The target was an IrrE N-terminal-like domain-containing protein from Streptomycetaceae.

Target sequence: MHASSLRSACEDRLGRLDLRHRFTEVELIQAVSDEVGRRIVCEPQDMKGSFACGLRQQYDDCEMIFYEQSASPLLRRQIIGHELGHILWDHQGSVSRADFRSDSELAAEIDWSSCLGISARTSYATAEEQEAETLGTIILSRMYRAALTPSTRPAAATERWDAMYT

Starting minibinder sequence: MRPKLLEFTFPGGVTIRMNPNDPLSIADFIYQLVMMLFGDEDDEEELERRAKRGYRKLKRLFEKNPDNILLAILAFARDLFREKRRR

Modelled complex:
Amino acid sequence: MHASSLRSACEDRLGRLDLRHRFTEVELIQAVSDEVGRRIVCEPQDMKGSFACGLRQQYDDCEMIFYEQSASPLLRRQIIGHELGHILWDHQGSVSRADFRSDSELAAEIDWSSCLGISARTSYATAEEQEAETLGTIILSRMYRAALTPSTRPAAATERWDAMYT
Amino acid sequence: MRPKLLEFTFPGGVTIRMNPNDPLSIADFIYQLVMMLFGDEDDEEELERRAKRGYRKLKRLFEKNPDNILLAILAFARDLFREKRRR
């Protein structure tokens, strides 16, 4: 999918939400919850030492989003936006490389040679991950639009934003 | 009740997904995590050995925590990251 086509599809998906131009994080979460028909709960979680900064648990009737409890407000919003992207795209519980698995495996027994070969060569940048990353980036941009108004944005906010991405 | 999907998000926006009810999905998750932490330092045989050990360990942690797999996975990830730091 071309980058411009993906961005347009993400913007169309966000346009389906009942959101005003300026919205809070709570309003966004509720709008996504209403759209997908599942309750969404966001909670802090101590993830220090695990290398992860966010986690999503999907159940039949709810989604749990956990973010690293020490995350900055900007990182927290990036984590939440990213997971909402997966939820809005309705990314299910399959591994992105499921076709490789089903083509070569008939039993539950592990074939490490097949797994290692597939994982080593395919990388983490799947179509689903690109969808979620693009949608999460658009969500984050919209959440900070008011803070980025040219006539009122302070220099300190610019430094804080840059530090979040370095 | 076990979730049907777990997603871990790392700094930079990289996510790894796992269906905790599918052994192949668990193995794939472990290999991706091992590749993230050790992929530029270890050869393929060492990575495979780490992945096999990791799978057995995570399976035992799931057995100890059948109703809270979040704790099992976080403990597993902490142990693996601790091992990375020792090198």

All structures and binding effects described here were computed, and none was measured.

The first step changed binder methionine 35 to arginine and glutamate 48 to aspartate. Met35 had no consistent target contact, while Glu48 lay against target Trp112. Predicted binding was stronger, and this design became the template. Asp48 stayed against Trp112 and Arg35 found no partner, but the binder shifted, bringing its Arg17 into a salt bridge with target Asp90 and its Leu24 onto target Ile118. The benefit may have come from that repositioning.

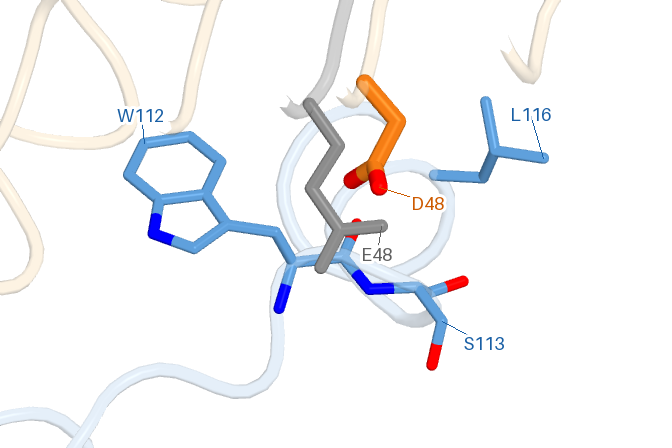
Glutamate 48 to aspartate near target Trp112, with the old side chain gray, the new one orange and target residues blue. Dashes in these pictures mark polar contacts in a single prediction; the description keeps to bonds found in a majority of the models.

Next came proline 3 to valine and aspartate 28 to leucine, at binder positions touching target Tyr59 and Ile118, respectively. Predicted binding was about the same, and the template stood. Val3 kept the Tyr59 contact, and Leu28 reached target Val95, Asp99 and Phe100 in a shifted pose. Losses elsewhere, including the Asp90 salt bridge, may have offset this largely nonpolar packing.

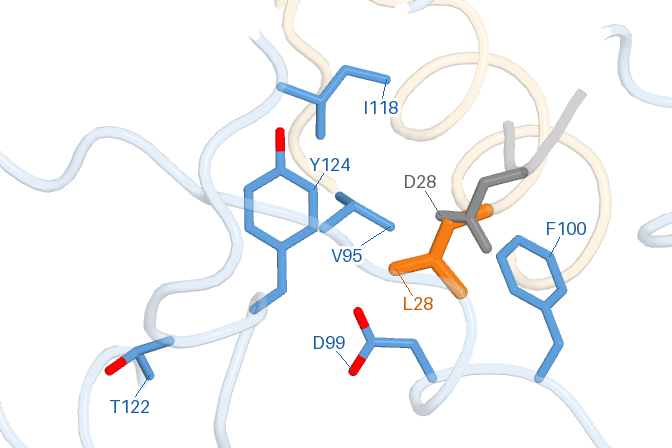
Aspartate 28 to leucine, with target Val95, Asp99, Phe100 and Ile118.

Binder Phe8 rested on target Leu55, and binder Arg17 paired with target Asp90. Changing phenylalanine 8 to tryptophan and arginine 17 to tyrosine made predicted binding far weaker. No reliable pose emerged, so crowding by the larger ring and loss of the charge pair were only possible explanations.

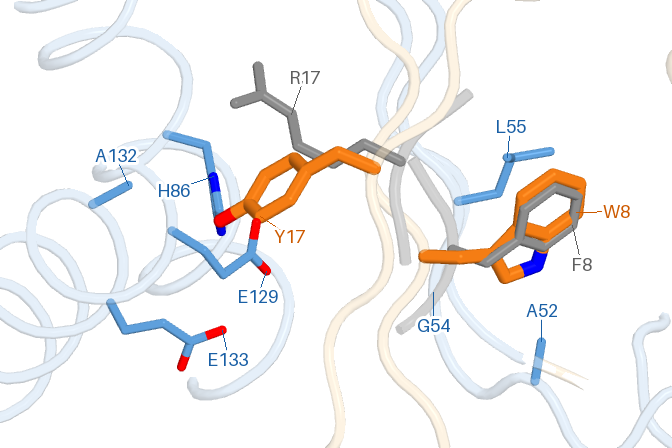
Arginine 17 to tyrosine and phenylalanine 8 to tryptophan, overlaid on the template's pose near target Leu55 and Glu129.

Methionine 1 to tyrosine, leucine 6 to glutamine, threonine 15 to lysine and arginine 85 to valine were tried together. On the target, Met1 had grazed Tyr59, Leu6 had touched Gln57, Thr15 had met Glu129 and hydrogen-bonded to His82, and Arg85 had brushed Phe51. Predicted binding was much weaker, with the binder's placement uncertain. A long lysine may have fitted poorly where threonine had bonded.

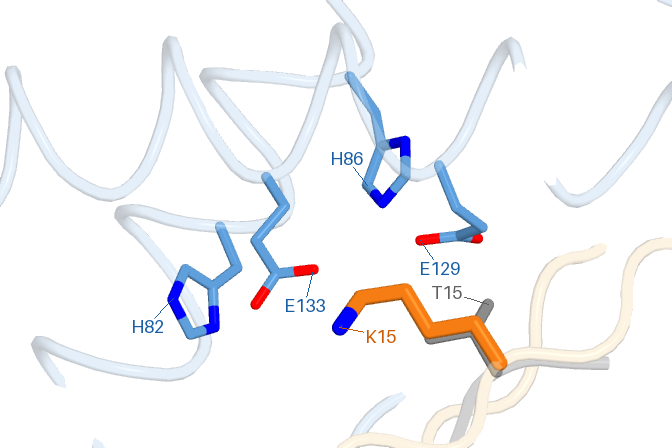
Threonine 15 to lysine beside target His82 and Glu129.

Another step combined glutamate 7 to arginine, phenylalanine 8 to tyrosine, tyrosine 31 to isoleucine and lysine 52 to arginine. Binder Glu7 had formed a backbone hydrogen bond and a salt bridge with target Arg56, plus a hydrogen bond to target His86. Phe8 had touched target Leu55, Tyr31 target Trp112, Cys115 and Leu116, and Lys52 that same tryptophan. The result was far weaker predicted binding. Charge reversal beside Arg56 was a plausible cause, though no dependable structure supported it.

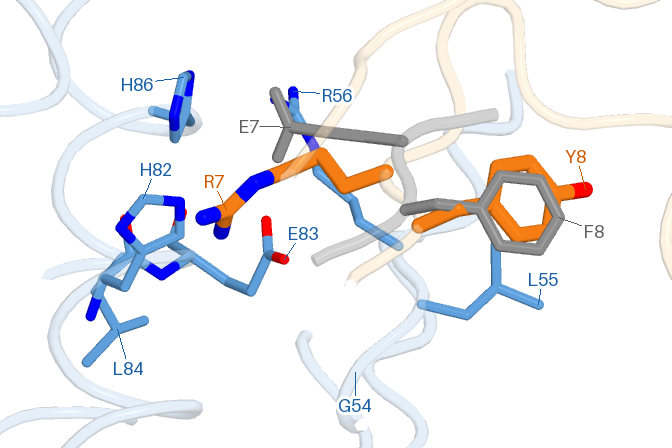
Glutamate 7 to arginine and phenylalanine 8 to tyrosine, overlaid on the template's pose near target Leu55 and Arg56.

Glutamate 7 to glutamine came with proline 11 to leucine, alanine 51 to serine and lysine 52 to glutamate. Besides Glu7's bonds, these involved Pro11's light contact with target Phe51 and Cys53, and the packing of Ala51 and Lys52 against target Trp112. Predicted binding weakened, and the pose was unresolved. Glutamine can hydrogen-bond but cannot form a salt bridge, which may have contributed.

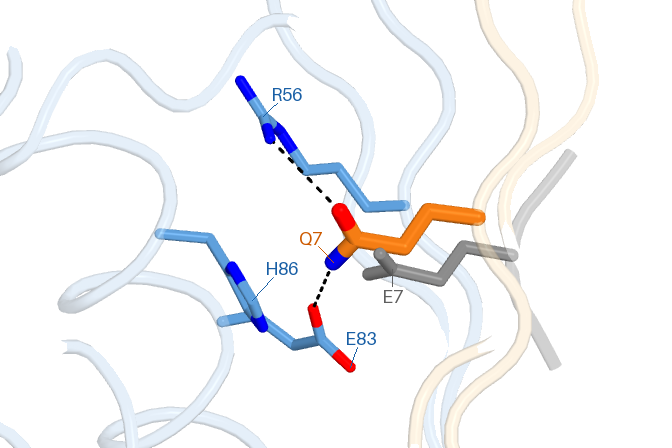
Glutamate 7 to glutamine among target Arg56, Glu83 and His86.

The next substitutions were arginine 2 to phenylalanine, lysine 4 to arginine, arginine 17 to lysine and aspartate 48 to serine. Arg2 had skimmed target Tyr59, Lys4 had bonded to target Gln58's backbone and paired with target Asp60, and Arg17 and Asp48 had met target Asp90 and Trp112, respectively. Binding was predicted to be weaker. No trustworthy pose showed why, though swapping lysine and arginine alters reach even while preserving charge.

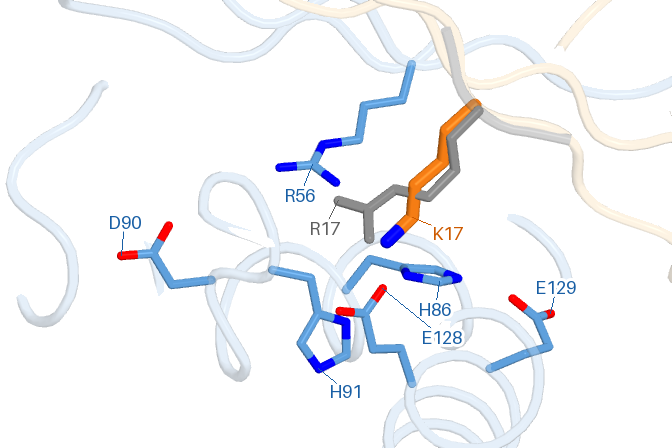
Arginine 17 to lysine near target Arg56, Asp90 and Glu128.

Binder Leu24 lay on target Ile118, and binder Leu74 just reached target Ser50. With leucine 24 to lysine and leucine 74 to glutamine, predicted binding was essentially unchanged, and the template was retained. The pose shifted and neither new residue held a target contact, suggesting that the leucines had contributed little.

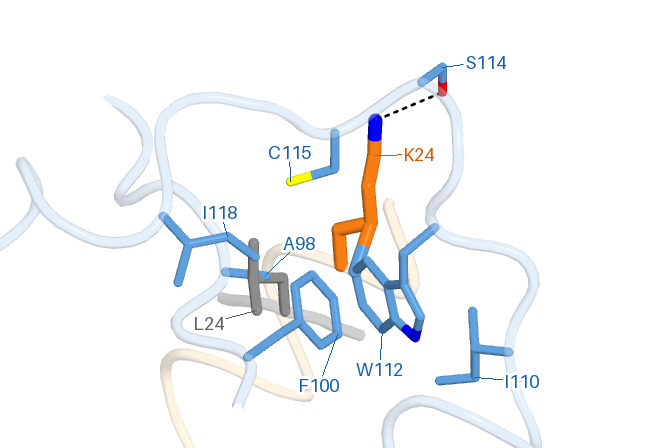
Leucine 24 to lysine, with target Trp112, Cys115 and Ile118.

Proline 3 to aspartate and proline 11 to arginine replaced binder loop residues, the first against target Tyr59 and the second grazing target Phe51 and Cys53. Predicted binding became much weaker, with no credible placement. Losing both rigid prolines may have loosened the strand between them.

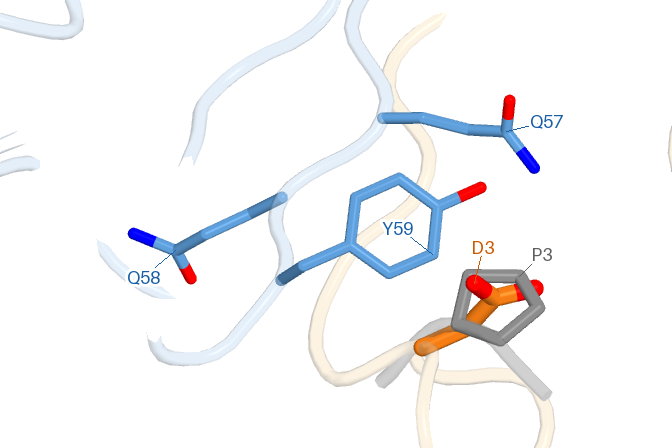
Proline 3 to aspartate beside target Gln58 and Tyr59.

Glutamate 7 to tryptophan was paired with phenylalanine 10 to leucine. Glu7 had engaged target Arg56 and His86, and Phe10 target Phe51 and Ala52. This gave weaker predicted binding and an uncertain pose. Losing either the carboxylate's bonds or the aromatic packing could have been responsible.

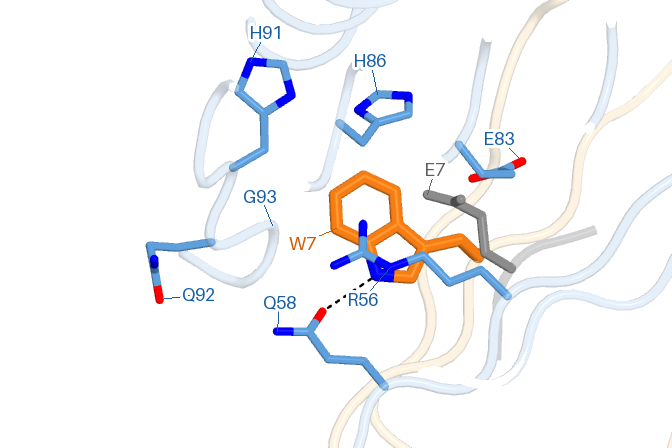
Glutamate 7 to tryptophan near target Arg56 and His86.

Glutamate 7 to histidine altered the same site, alongside tyrosine 55 to leucine, where the binder met target Ile110 and Trp112. Predicted binding was weaker. His7 kept the backbone bond and the packing against target Arg56 and His86, but lost the salt bridge and the hydrogen bond to His86. Leu55 settled on target Cys115 and Leu116. Filling the space at position 7 seemed insufficient, although Leu55 may have shared the cost.

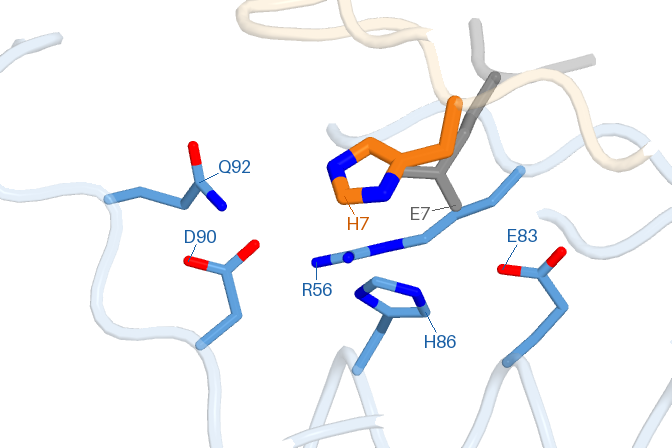
Glutamate 7 to histidine, with target Arg56, Glu83 and His86.

In the following step, glutamate 7 to isoleucine replaced the partner of target Arg56 and His86, and arginine 85 to histidine altered a marginal contact with target Phe51. Far weaker binding was predicted, without a settled pose. A branched, nonpolar side chain probably suited the polar surroundings of position 7 poorly.

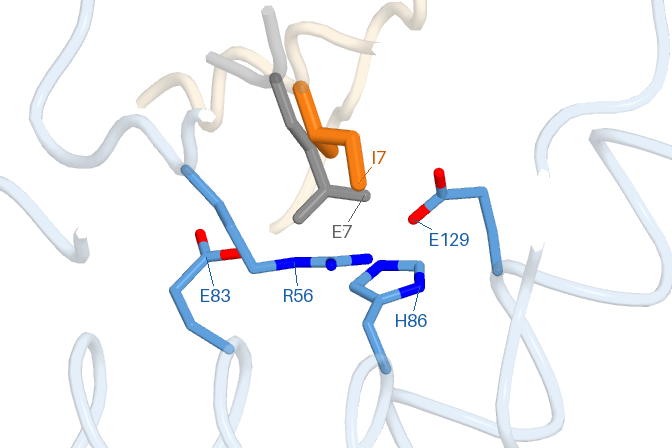
Glutamate 7 to isoleucine among target Arg56, His86 and Glu129.

Lysine 4 to phenylalanine, glutamate 7 to arginine, leucine 24 to aspartate and aspartate 48 to serine replaced partners of target Asp60, Arg56, Ile118 and Trp112, respectively. Predicted binding weakened sharply. The new contacts could not be established, but removing salt-bridging residues from the binder's first strand was a likely contributor.

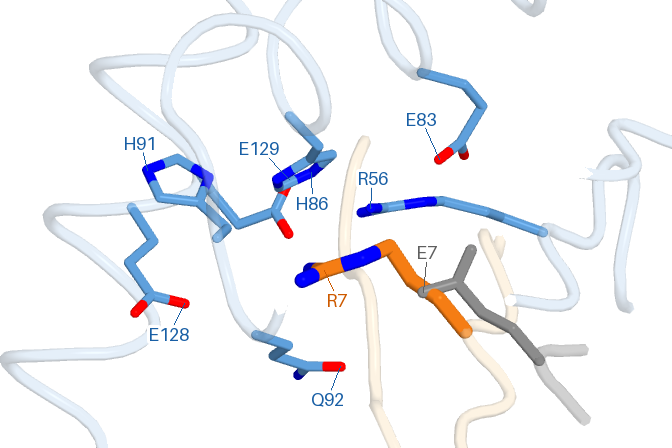
Glutamate 7 to arginine near target Arg56, Glu83 and His86.

Binder Thr9 paired its backbone with target Cys53 and Gly54 and hydrogen-bonded to target Glu83, while binder Ala27 touched target Trp112. After threonine 9 to histidine and alanine 27 to leucine, predicted binding was far weaker. The binder could not be placed reliably, perhaps because one or both sites lacked room for a larger residue.

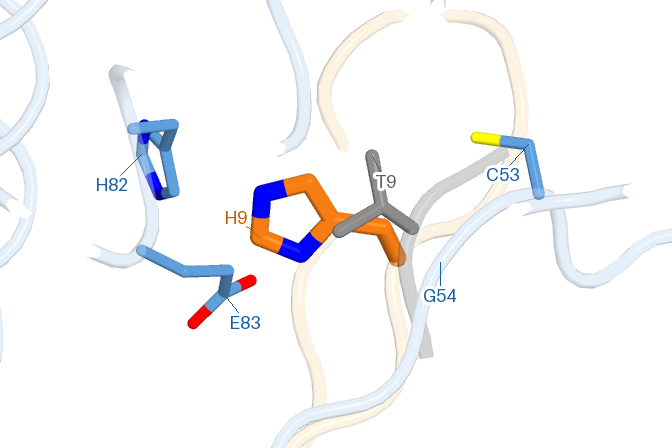
Threonine 9 to histidine beside target Cys53, Gly54 and Glu83.

Phenylalanine 8 to histidine and tyrosine 31 to phenylalanine changed binder rings, one on target Leu55 and the other on target Trp112, Cys115 and Leu116. The pair gave much weaker predicted binding and no dependable pose. A polar ring may have suited Leu55 poorly, though the loss of Tyr31's hydroxyl could also have mattered.

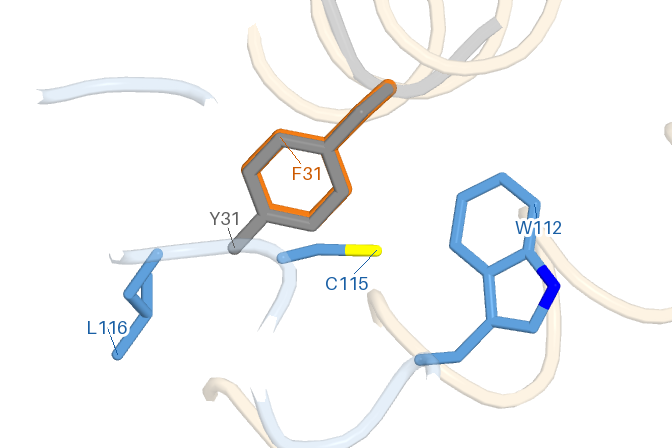
Tyrosine 31 to phenylalanine, overlaid on the template's pose near target Trp112, Cys115 and Leu116.

Methionine 18 to valine, leucine 24 to arginine, aspartate 28 to leucine and phenylalanine 81 to tyrosine came together. Met18 had lacked a consistent partner, Leu24 and Asp28 had touched target Ile118, and Phe81 had lain on target Ser50 and Phe51. Predicted binding was far stronger, and this design became the template.

In a shifted pose, Arg24 lay against target Val95, Ile110, Trp112 and Cys115 and hydrogen-bonded to target Ser114. Leu28 met target Val95, Asp99 and Phe100, Tyr81 stayed on Phe51, and Val18 had no steady contact. Arginine's long stem and polar tip plausibly suited this mixed surface. Leu28 had made the same contacts alongside Val3 without a net gain, so the benefit may have depended on the combination.

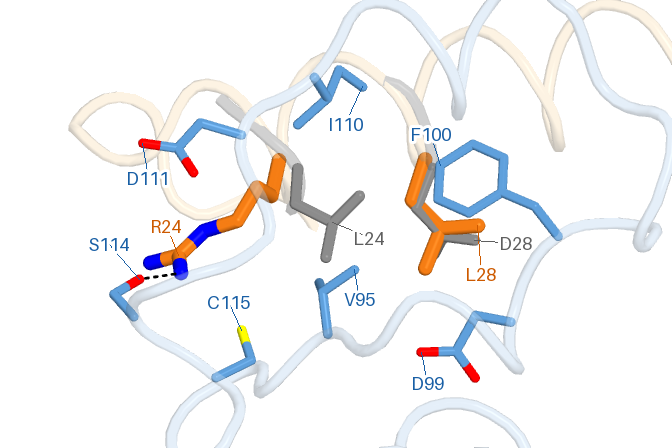
Leucine 24 to arginine and aspartate 28 to leucine near target Val95, Phe100 and Ser114, with the old binder overlaid on the new pose.

On this template, binder Arg35 brushed target Arg101, and binder Arg56 formed a salt bridge with target Glu109. Arginine 35 to glutamate and arginine 56 to tyrosine left predicted binding far weaker. The binder moved, Glu35 had no lasting contact, and Tyr56 only grazed target Ala107. Losing the salt bridge and positive charge near an acidic stretch of the target probably hurt.

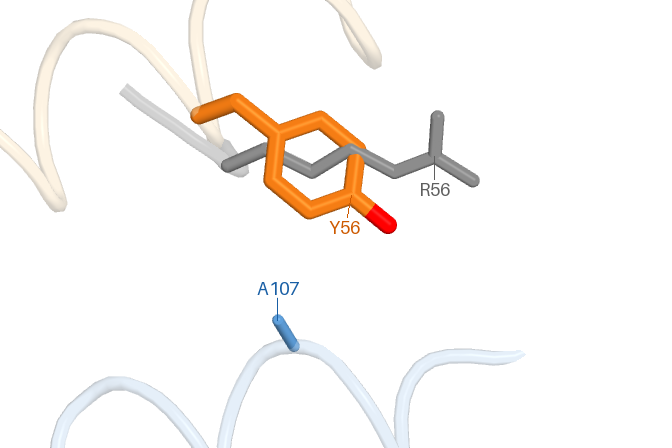
Binder arginine 56 to tyrosine near target Ala107, with the old binder overlaid on the new pose.

Leucine 28 to methionine was combined with aspartate 48 to tyrosine, alanine 51 to arginine and lysine 52 to arginine. Leu28 had touched target Val95, Asp99 and Phe100, and Asp48 had hydrogen-bonded to target Ser104 and Glu105's backbone. Ala51 had skimmed target Leu106, and Lys52 had formed salt bridges with target Glu105 and Glu109. Predicted binding was much weaker. The pose changed, leaving Met28 on target Ile118, Arg52 on target Leu116, and Tyr48 and Arg51 scarcely reaching that leucine. The bulkier residues may have dislodged the binder's second helix from its polar partners.

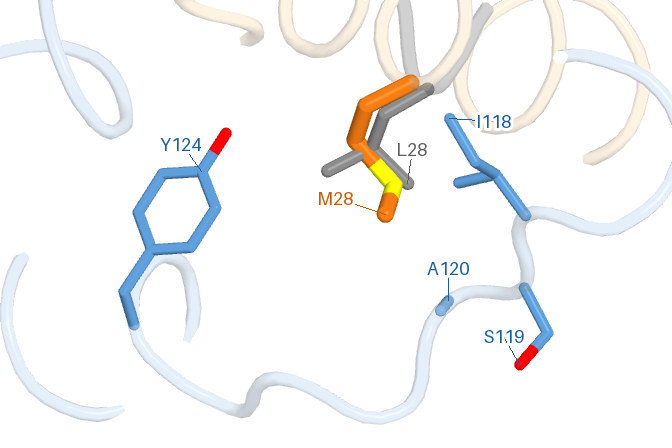
Leucine 28 to methionine near target Ile118 and Tyr124, with the old binder overlaid on the new pose.

The best design was the template carrying Val18, Arg24, Leu28, Arg35, Asp48 and Tyr81, with far stronger predicted binding than the start and a confidently modelled interface.

Final sequence: MRPKLLEFTFPGGVTIRVNPNDPRSIALFIYQLVRMLFGDEDDEEELDRRAKRGYRKLKRLFEKNPDNILLAILAFARDLYREKRRR

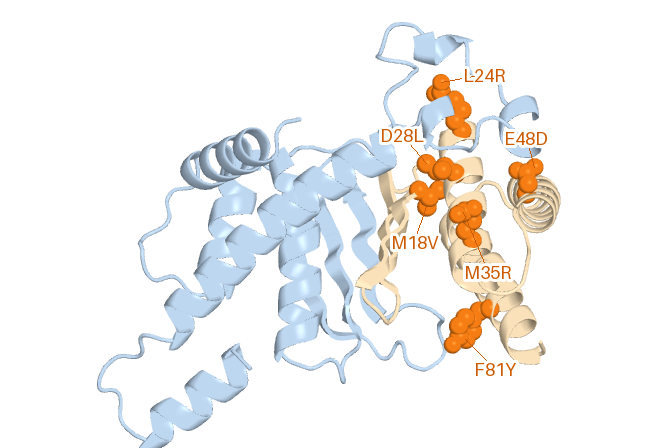
The whole final complex, with the target pale blue, the binder pale orange and side chains differing from the start as orange spheres.

The predictions favored a binder strand, residues 4 to 9, pairing backbone to backbone with target Cys53, Gly54, Arg56 and Gln58. They favored glutamate at position 7, which ended up hydrogen-bonded to target His82 and His86, a small polar Thr9, and phenylalanines at 8 and 10 by target Phe51. On the binder's second strand, Thr15 bonded to target His82 and Glu129, and Arg17 paired with target Glu128 and Glu129.

In the binder's helices, the favored arrangement placed a long, polar-tipped Arg24, a small Ala27, a nonpolar Leu28 and an aromatic Tyr31 across the target surface around Val95, Phe100 and Ile110. A short Asp48 bonded to target Ser104, while positive Lys52 and Arg56 complemented the target's acidic Glu105 and Glu109.

Predicted binding was weaker whenever binder Glu7, Phe8 or Pro11 was replaced, and in the variants that added bulk at 9 and 27, enlarged 48, 51 and 52, or removed the positive charges at 35 and 56. Every step combined substitutions, so these cautions applied more firmly to the combinations than to any single residue.